# A nanobody against the HigA2-like helix-turn-helix domain: design review

The target is a HigA2-like helix-turn-helix domain-containing protein from Pseudomonadota, possibly one domain of a longer chain. The binder is a nanobody (VHH), numbered sequentially along the chain rather than by an antibody scheme.

Target sequence: MKNTKSVHITPVGGNVFLDLGFEPKEAALLKANSDRIISEKLAIKDSLMTELSVWIDTKKLKQAEAAEILGVTRPRVSDVINKKAFKFTIDALVDMLARTGKHVHLSVH

Starting binder sequence: QVQLQESGGGLVQPGGSLRLSCAASGSDFRNSPMGWYRQVPGKERELVATIFVFLSPDFADSARGRFTISRGNAKNTVYLQMNNLKPEDTAVYYCWSARFDGTYEETWGQGTQVTVSS

Modelled complex:
């Protein structure tokens, strides 16, 4: 008798909820929901960073000038321009947008 | 792929108004900044107005107070309302959109002529 249930490996792109001991059906639902949330957060960060990047470009700001206005370091501005999403929270990006001096508007559908 | 088509240009007397439209196709523009540039022959294109996704719109000093920019209900159209037009506003007006997906990329329309003449 071969017991494959005693060995569980989570490969890249696997389901961590199986490793945590959830039943397969529930683990699949939890993973799908988790993946959706992660994807939505990344899309929001990308849009916020794009907004900041376009603002910097259309205002013809050097990175040092943008850093001063946004209240961050020059490397932080570079991280925005290069879309290093993992270095930012959504809150941090919204704070930077607010420091442009313009009104910030968010819509949710 | 992404295409921008301007309309609404024409001849108008000083003090008059025009409404330019930019119809976008081939992508979802809800998450892309868009805007308008203009060009007088022999000069560089100059920014007129930018409509952002999250920030309030921005305007060149020459347009501030006279022009407004908005998105249509379907978000595939951007409008530039130009009021109190002056001869100095005579130019070809270009719709513009920017995407930033690792590199800065721009899409331009073909342009629509605005002529302000007494």
């Amino acid at each position: 008798m071969k017991n494959t249930k005693s060995v569980h490996i989570t490969p890249v792109g696997g389901n961590v909820f199986l490793d945590l001991g959830f039943e397969p059906k529930e683990a699949a639902l939890l993973k799908a929901n988790s993946d959706r949330i992660i994807s939505e957060k990344l899309a929001i960060k990308d849009s916020l960073m794009t907004e900041l990047s376009v603002w910097i470009d259309t205002k013809k700001l050097k990175q040092a000038e943008a850093a001063e206005i946004l209240g961050v370091t020059r490397p932080r501005v570079s991280d925005v321009i290069n879309k290093k999403a993992f270095k930012f929270t959504i809150d941090a990006l919204v704070d930077m947008l607010a420091r442009t001096g313009k009104h910030v508007h968010l819509s949710v559908h | 792929q992404v295409q921008l088509q301007e309309s609404g240009g024409g001849l108008v007397q000083p003090g008059g108004s025009l409404r330019l439209s930019c119809a976008a196709s081939g992508s979802d523009f809800r998450n892309s900044p868009m805007g308008w540039y203009r060009q007088v022959p022999g000069k560089e294109r100059e920014l007129v107005a930018t409509i952002f996704v999250f920030l309030s719109p921005d305007f060149a000093d020459s347009a501030r107070g006279r022009f407004t920019i908005s998105r249509g209900n379907a978000k595939n159209t951007v409008y530039l309302q130009m009021n109190n037009l002056k001869p100095e506003d005579t130019a070809v007006y270009y719709c513009w959109s920017a995407r930033f997906d690792g590199t800065y990329e721009e899409t331009w329309g073909q342009g629509t002529q605005v002529t302000v003449s007494s």

The structures and the changes in binding described here were all computed; none was measured.

The site combined helical target residues, chiefly between Ala43 and Lys59, with a loop running from Lys102 towards the C-terminus. It offered nonpolar surface (Leu48, Val54, Trp55, Leu97, Leu106), acids (Asp46, Glu51, Asp57) and bases (Lys59, Lys83, Lys102). In the starting model, binder CDR2 lay between the helices and that loop, while CDR3 reached Asp57 and Lys83. Each step below was compared with the parent sequence, the best design at that point.

## p.Leu55Gly/p.Glu106Arg

This CDR2 and CDR3 pair was predicted to weaken binding by a wide margin, and the parent sequence stayed. Leu55 had covered target Glu51, Trp55, Leu97 and Lys102, with a backbone hydrogen bond to Glu51; Glu106 had sat near target Asp57, a like charge. The variant had no dependable pose, so its contacts could not be read. Losing leucine's nonpolar side chain may have mattered, but the pair cannot be separated.

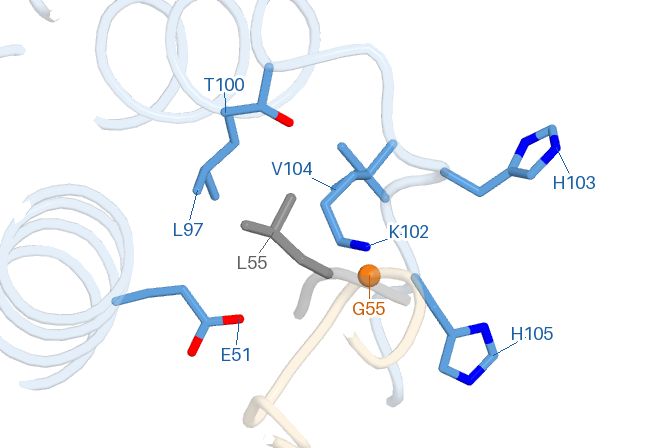
p.Leu55Gly laid onto the earlier pose, old side chain gray and new one orange, with target residues including Glu51, Leu97 and Lys102 in blue. Dashes in these pictures mark polar contacts in a single prediction; the text counts only contacts that most of the models share.

## p.Pro57Arg

Coming out far behind in the prediction, this CDR2 substitution was not kept. Pro57 had made a backbone hydrogen bond to target Lys102, and the model could not place the variant reliably. A plausible inference is that arginine brought a second positive charge up to Lys102.

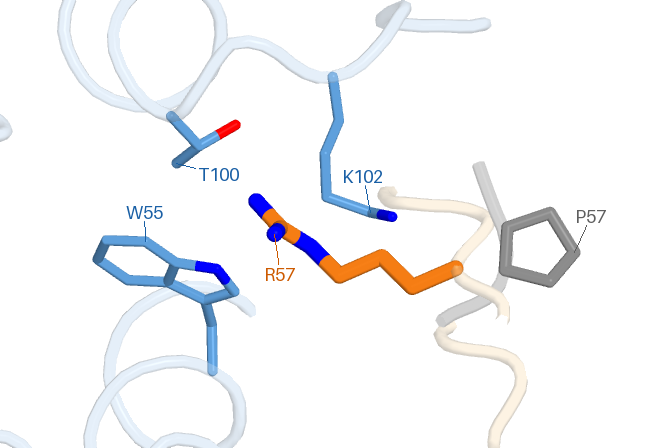
p.Pro57Arg laid onto the earlier pose, with target Trp55, Thr100 and Lys102.

## p.Phe52Gly

Binding was predicted to weaken greatly, so Phe52 remained. Its CDR2 ring had rested against target Glu51, Val54, Trp55 and Lys102. Glycine has no side chain to cover that surface, which probably explains the loss of a trustworthy pose.

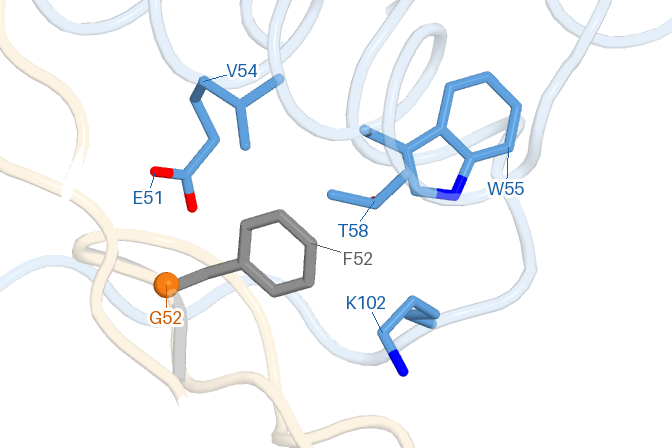
p.Phe52Gly laid onto the earlier pose, with target Glu51, Val54, Trp55, Thr58 and Lys102.

## p.Thr50Gly

This substitution also fell far behind in the prediction, and the parent sequence was unchanged. Binder Thr50, in CDR2, had made only a glancing contact with target Thr58, too little to explain the size of the drop. Glycine's extra backbone flexibility may have disturbed the loop, but that is conjecture.

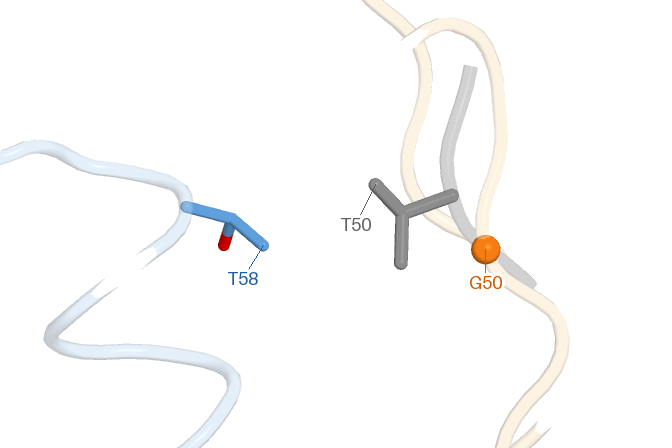
p.Thr50Gly beside target Thr58.

## p.Phe54Ser/p.Pro57Tyr

Together these CDR2 substitutions were predicted to weaken binding severely, and neither was carried forward. Phe54 had nestled among target Ser47, Leu48, Glu51, Leu97 and Leu106, with backbone hydrogen bonds to Glu51 and His105; Pro57 had its backbone bond to Lys102. Small, polar serine probably suited the nonpolar pocket poorly, though the share due to each change is unknown.

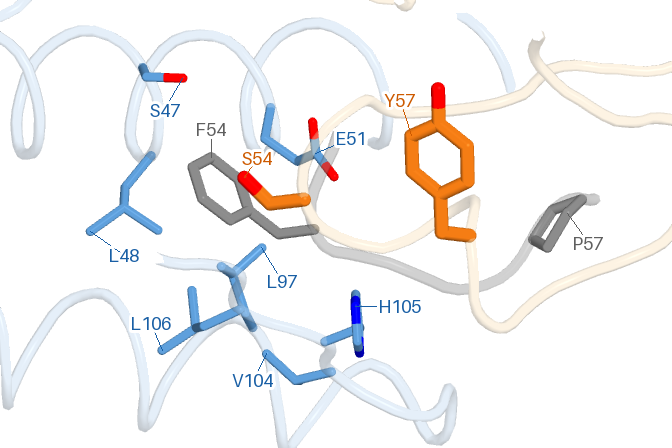
p.Phe54Ser/p.Pro57Tyr laid onto the earlier pose, with target residues including Leu48, Glu51, Leu97 and Leu106.

## p.Phe100His

Predicted binding was essentially unchanged, and the parent sequence kept Phe100. This CDR3 phenylalanine had touched target Thr50, Ile81 and Lys83, with a backbone hydrogen bond to Lys83. Histidine met Asp46 and Lys83 instead. Its smaller but still aromatic ring may have made up for the contacts it gave up.

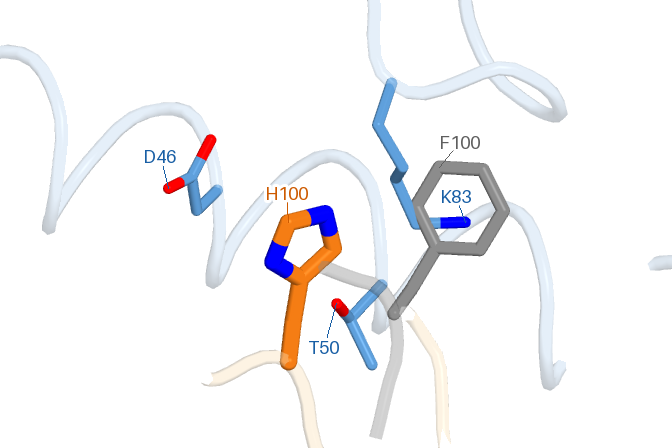
p.Phe100His with the old binder laid onto the new pose, beside target Asp46, Thr50 and Lys83.

## p.Val53Gly/p.Phe100Asn

This pair came out far behind in the prediction and was dropped. Val53, in CDR2, had supplied a backbone hydrogen bond to target Glu51, while Phe100 had made the Thr50, Ile81 and Lys83 contacts. No reliable arrangement emerged for the variant. Both changes removed nonpolar bulk, a possible cause, but neither can be singled out.

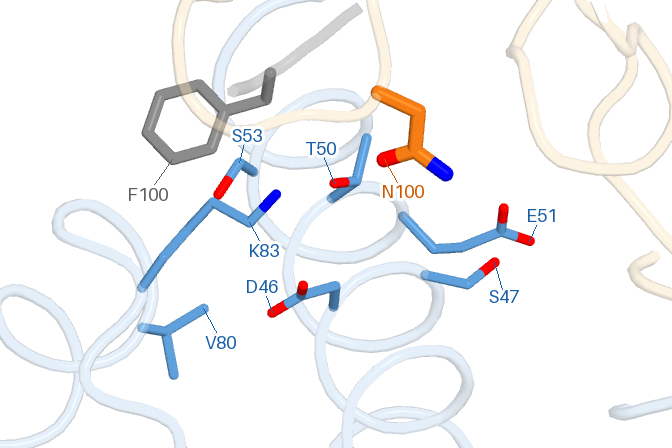
p.Phe100Asn laid onto the earlier pose, with target residues including Asp46, Thr50 and Lys83.

## p.Trp96Arg

The prediction put this CDR3 substitution level with the parent sequence, which kept its tryptophan. Trp96 had leaned on target Val54 and Thr58; arginine only grazed Asp57. Attraction between those opposite charges may have offset the lost aromatic contact.

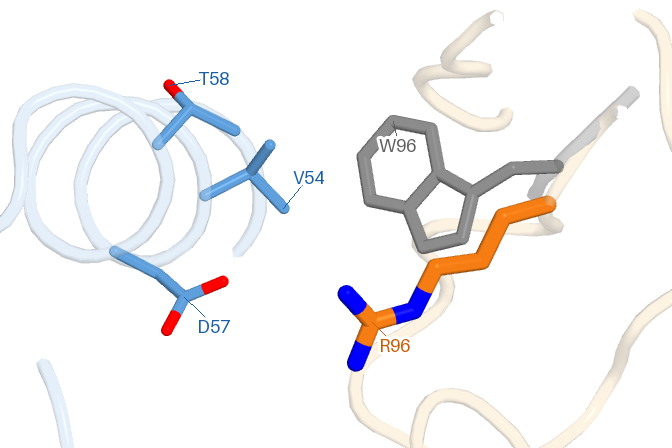
p.Trp96Arg beside target Val54, Asp57 and Thr58.

## p.Phe52Ser/p.Val53Asn/p.Leu55Thr/p.Tyr104Arg

This set was predicted to weaken binding drastically, and none of it was retained. Three changes fell in CDR2, at residues facing target Glu51, Val54, Trp55, Leu97 and Lys102. The fourth, in CDR3, removed a tyrosine that had touched Val54 and Asp57 and hydrogen-bonded to Asp57. The pose was no longer dependable, perhaps because so much nonpolar surface was lost at once; the individual effects remain unknown.

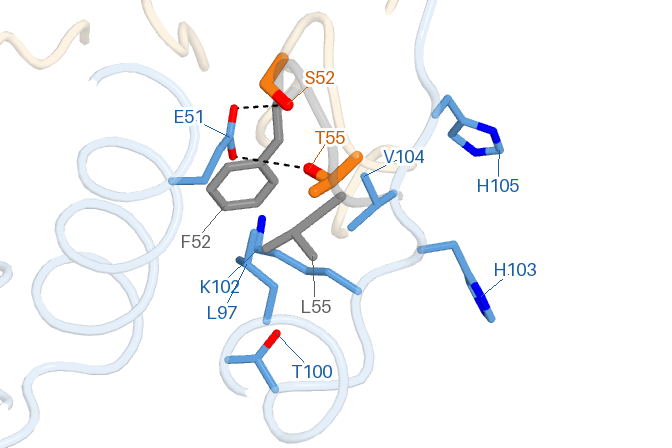
p.Leu55Thr and p.Phe52Ser with target residues including Glu51, Leu97 and Lys102.

## p.Arg99Asn

This CDR3 substitution was predicted to strengthen binding, and Asn99 entered the parent sequence. Neither arginine nor asparagine held a lasting contact with the target, and Trp96 even lost its contact with target Thr58. The contacts therefore do not explain the gain.

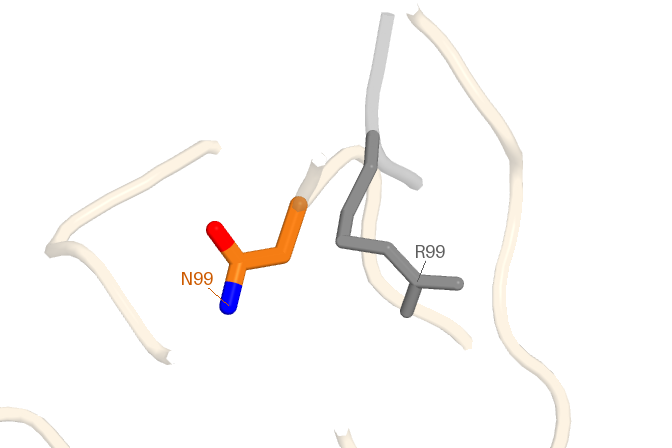
p.Arg99Asn, with no target residue close enough to be drawn.

## p.Phe52Gly, again

Repeated in the Asn99 background, this substitution again came out far behind in the prediction, and Phe52 stayed. The ring now covered target Glu51, Val54 and Trp55, and glycine again left no reliable pose. The same inference holds: this surface needs a side chain over it.

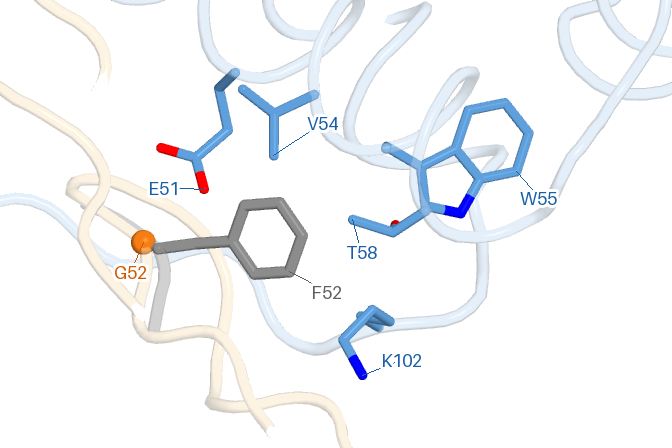
p.Phe52Gly with target Glu51, Val54, Trp55, Thr58 and Lys102.

## p.Val53Arg

Alone, this CDR2 substitution was predicted to weaken binding by a wide margin, so valine was kept. Val53's listed contact was a backbone hydrogen bond to target Glu51, which arginine could in principle also make. Its much larger side chain may not have fitted, but with no dependable pose this remains an inference.

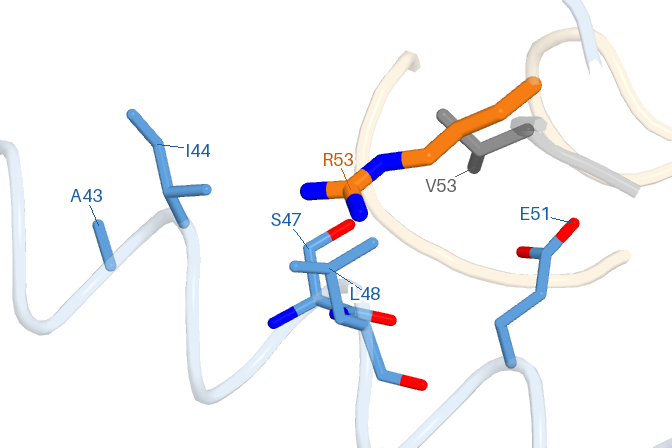
p.Val53Arg laid onto the earlier pose, with target Ala43, Ile44, Ser47, Leu48 and Glu51.

## p.Phe54Leu

Here binding was predicted to weaken, plainly but not drastically, and Phe54 stayed. Leucine still met target Leu48, Glu51 and Leu106 and preserved the backbone hydrogen bonds to Glu51 and His105. It lost contact with Ser47 and Leu97, and neighbouring binder Leu55 no longer lay against Glu51. The smaller, non-aromatic side chain probably filled the pocket less well.

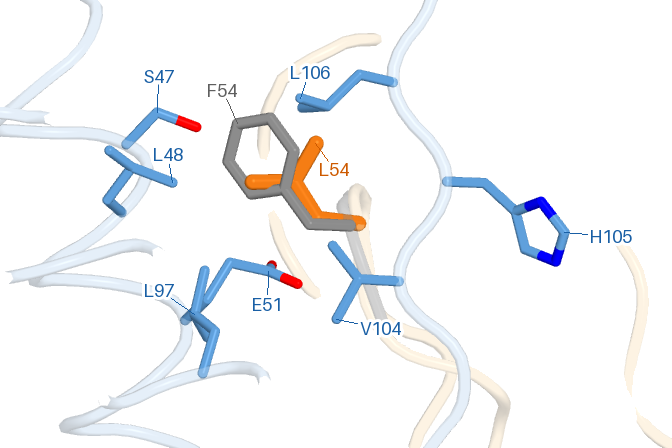
p.Phe54Leu with target residues including Ser47, Leu48, Glu51, Leu97 and Leu106.

## p.Val53Ser/p.Phe54Trp

This CDR2 pair was far behind in the prediction, and the parent sequence was left as it was. Val53 had bonded through its backbone to target Glu51, and Phe54 had occupied the Leu48, Leu97 and Leu106 pocket. Tryptophan may have been too large there, but serine changed at the same time and the model gave no firm pose.

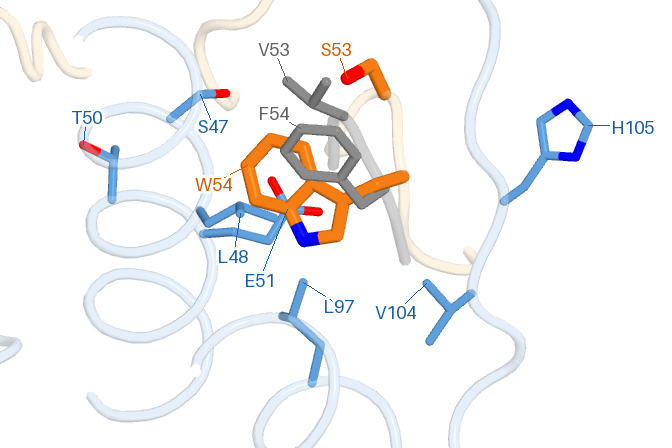
p.Phe54Trp and p.Val53Ser laid onto the earlier pose, with target residues including Leu48, Glu51 and Leu97.

## p.Phe52Tyr/p.Phe100Arg/p.Asp101Gly/p.Thr103Ser

The combination was predicted to strengthen binding, and all four substitutions joined the parent sequence. Tyr52 kept the contacts of Phe52 with target Glu51, Val54 and Trp55. Position 100 moved from Lys83 to Ser47 and Thr50, and Gly101 lightly touched Asp46. Ser103, like Thr103, had no stable contact. Elsewhere, binder Thr50 gained a hydrogen bond to target Thr58, which binder Asp58 also now touched. Replacing an acid and adding a base near target Asp46 may have helped, but credit cannot be divided.

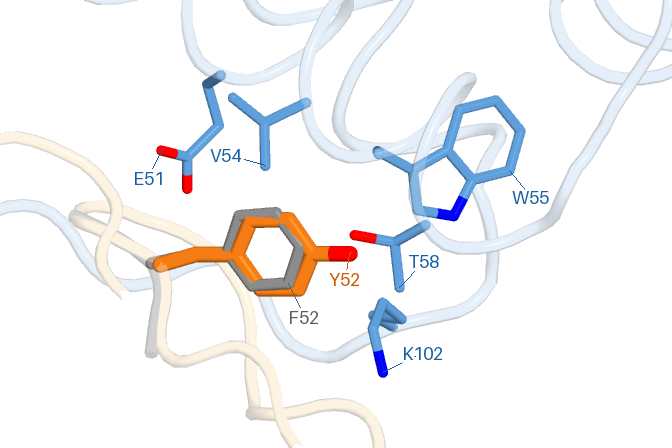
p.Phe52Tyr with target Glu51, Val54, Trp55, Thr58 and Lys102.

## p.Leu55Lys

This single CDR2 substitution was predicted to weaken binding greatly, and leucine was retained. Leu55 had covered target Glu51, Trp55, Leu97 and Lys102 and bonded through its backbone to Glu51. Lysine left no trustworthy pose, probably because a charged side chain suits this largely nonpolar contact poorly.

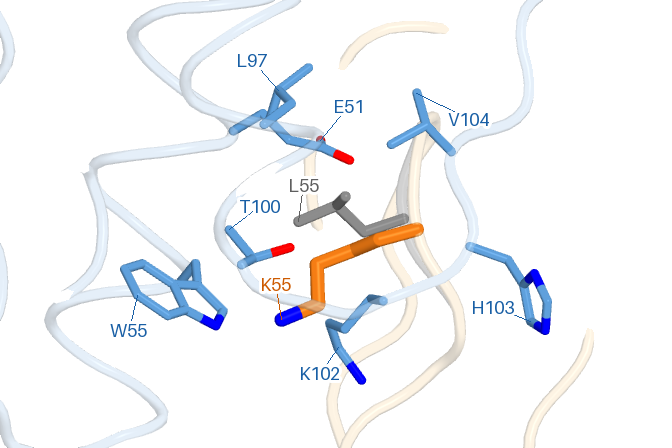
p.Leu55Lys laid onto the earlier pose, with target residues including Glu51, Trp55, Leu97 and Lys102.

## p.Tyr52Asn/p.Phe54Met/p.Asp58Phe/p.Gly101His

The set fell far behind in the prediction, and nothing from it was kept. It removed both CDR2 aromatic rings, at 52 and 54, and the salt bridges from binder Asp58 to target Lys59 and Lys102. Gly101 had only brushed Asp46. Losing aromatic surface and a paired charge together offers a reasonable explanation, though no single change can be blamed.

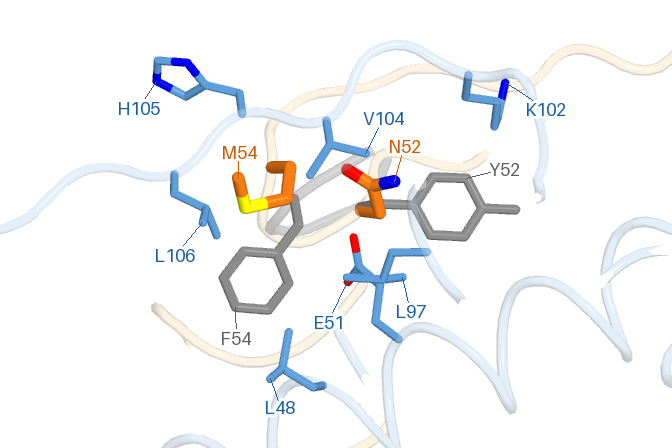
p.Phe54Met and p.Tyr52Asn laid onto the earlier pose, with target residues including Leu48, Glu51, Leu97 and Leu106.

## p.Ser32Thr/p.Glu106Lys

Both substitutions were carried forward after the pair came out ahead in the prediction. In CDR3, Glu106 had sat near target Asp57, acid facing acid; Lys106 formed a salt bridge with it. In CDR1, Thr32 made slight contact with target Thr50. Pro33 now reached Glu51, and the backbones of Asn99 and Gly101 hydrogen-bonded to Lys83 and Asp46. The charge reversal is the likeliest reason, although threonine's share was not isolated.

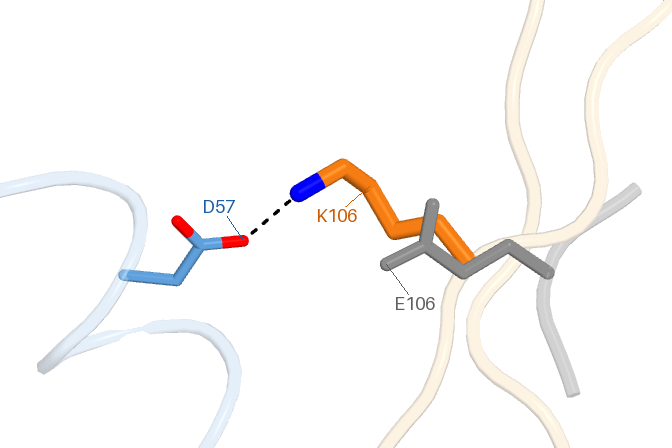
p.Glu106Lys beside target Asp57.

## p.Ser56Thr/p.Gly101Pro

This pair was predicted to weaken binding, and the parent sequence stood. Thr56, in CDR2, kept the backbone hydrogen bond to target Lys102 but lost the one made by serine's side chain. In CDR3, Pro101 lost the backbone bond to Asp46. Nearby, Asn99 lost its bond to Lys83, and Arg100 its hydrogen bond to the backbone of Ala43 and its salt bridge with Asp46. Rigid proline may have disturbed this stretch, but the two effects cannot be separated.

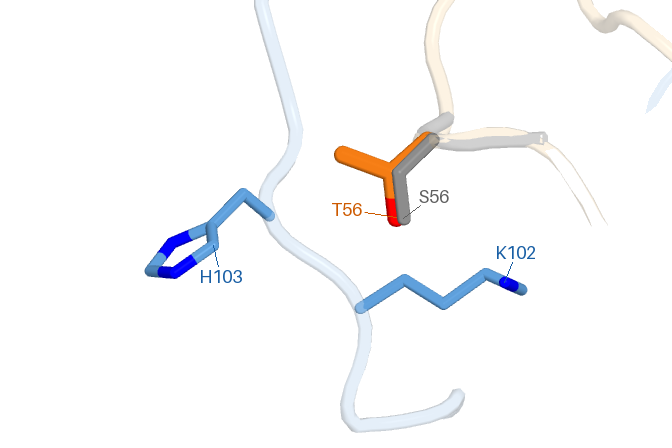
p.Ser56Thr with target Lys102 and His103.

## The final design

The best design was the parent sequence that entered the last step. It carried p.Ser32Thr, p.Phe52Tyr, p.Arg99Asn, p.Phe100Arg, p.Asp101Gly, p.Thr103Ser and p.Glu106Lys, and was predicted to bind far better than the starting design.

Final binder sequence: QVQLQESGGGLVQPGGSLRLSCAASGSDFRNTPMGWYRQVPGKERELVATIYVFLSPDFADSARGRFTISRGNAKNTVYLQMNNLKPEDTAVYYCWSANRGGSYEKTWGQGTQVTVSS

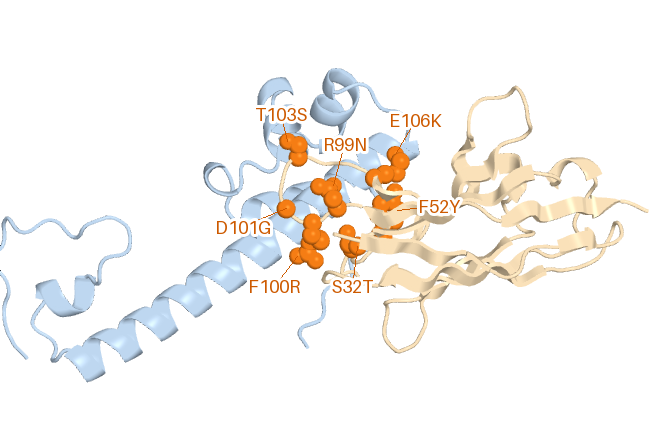
The whole final complex, target pale blue and binder pale orange, with side chains that differ from the start as orange spheres.

## What this target wants from a binder

The predictions favor a CDR2 that presents nonpolar and aromatic side chains between the helices and the C-terminal loop. Position 54 wants phenylalanine: leucine alone was a plain step down, while serine, tryptophan and methionine failed only in company. Position 55 wants leucine; lysine alone fared badly. Position 52 needs an aromatic ring, since glycine failed twice, and tyrosine was accepted within a successful set. Arginine is best avoided at 53 and 57, as is glycine at 50.

Charge should answer charge. Asp58 faces target Lys59 and Lys102 and is worth keeping, although its loss was never tested alone. A lysine at 106 suits target Asp57, and an arginine at 100 can pair with Asp46, though both arrived alongside other changes.

CDR3 offers more freedom in places. In the starting design, histidine at 100 and arginine at 96 each made little predicted difference. Glycine at 101 looks preferable to proline, with the doubt that serine 56 changed in the same step. Asparagine at 99 is favored for reasons the contacts do not reveal.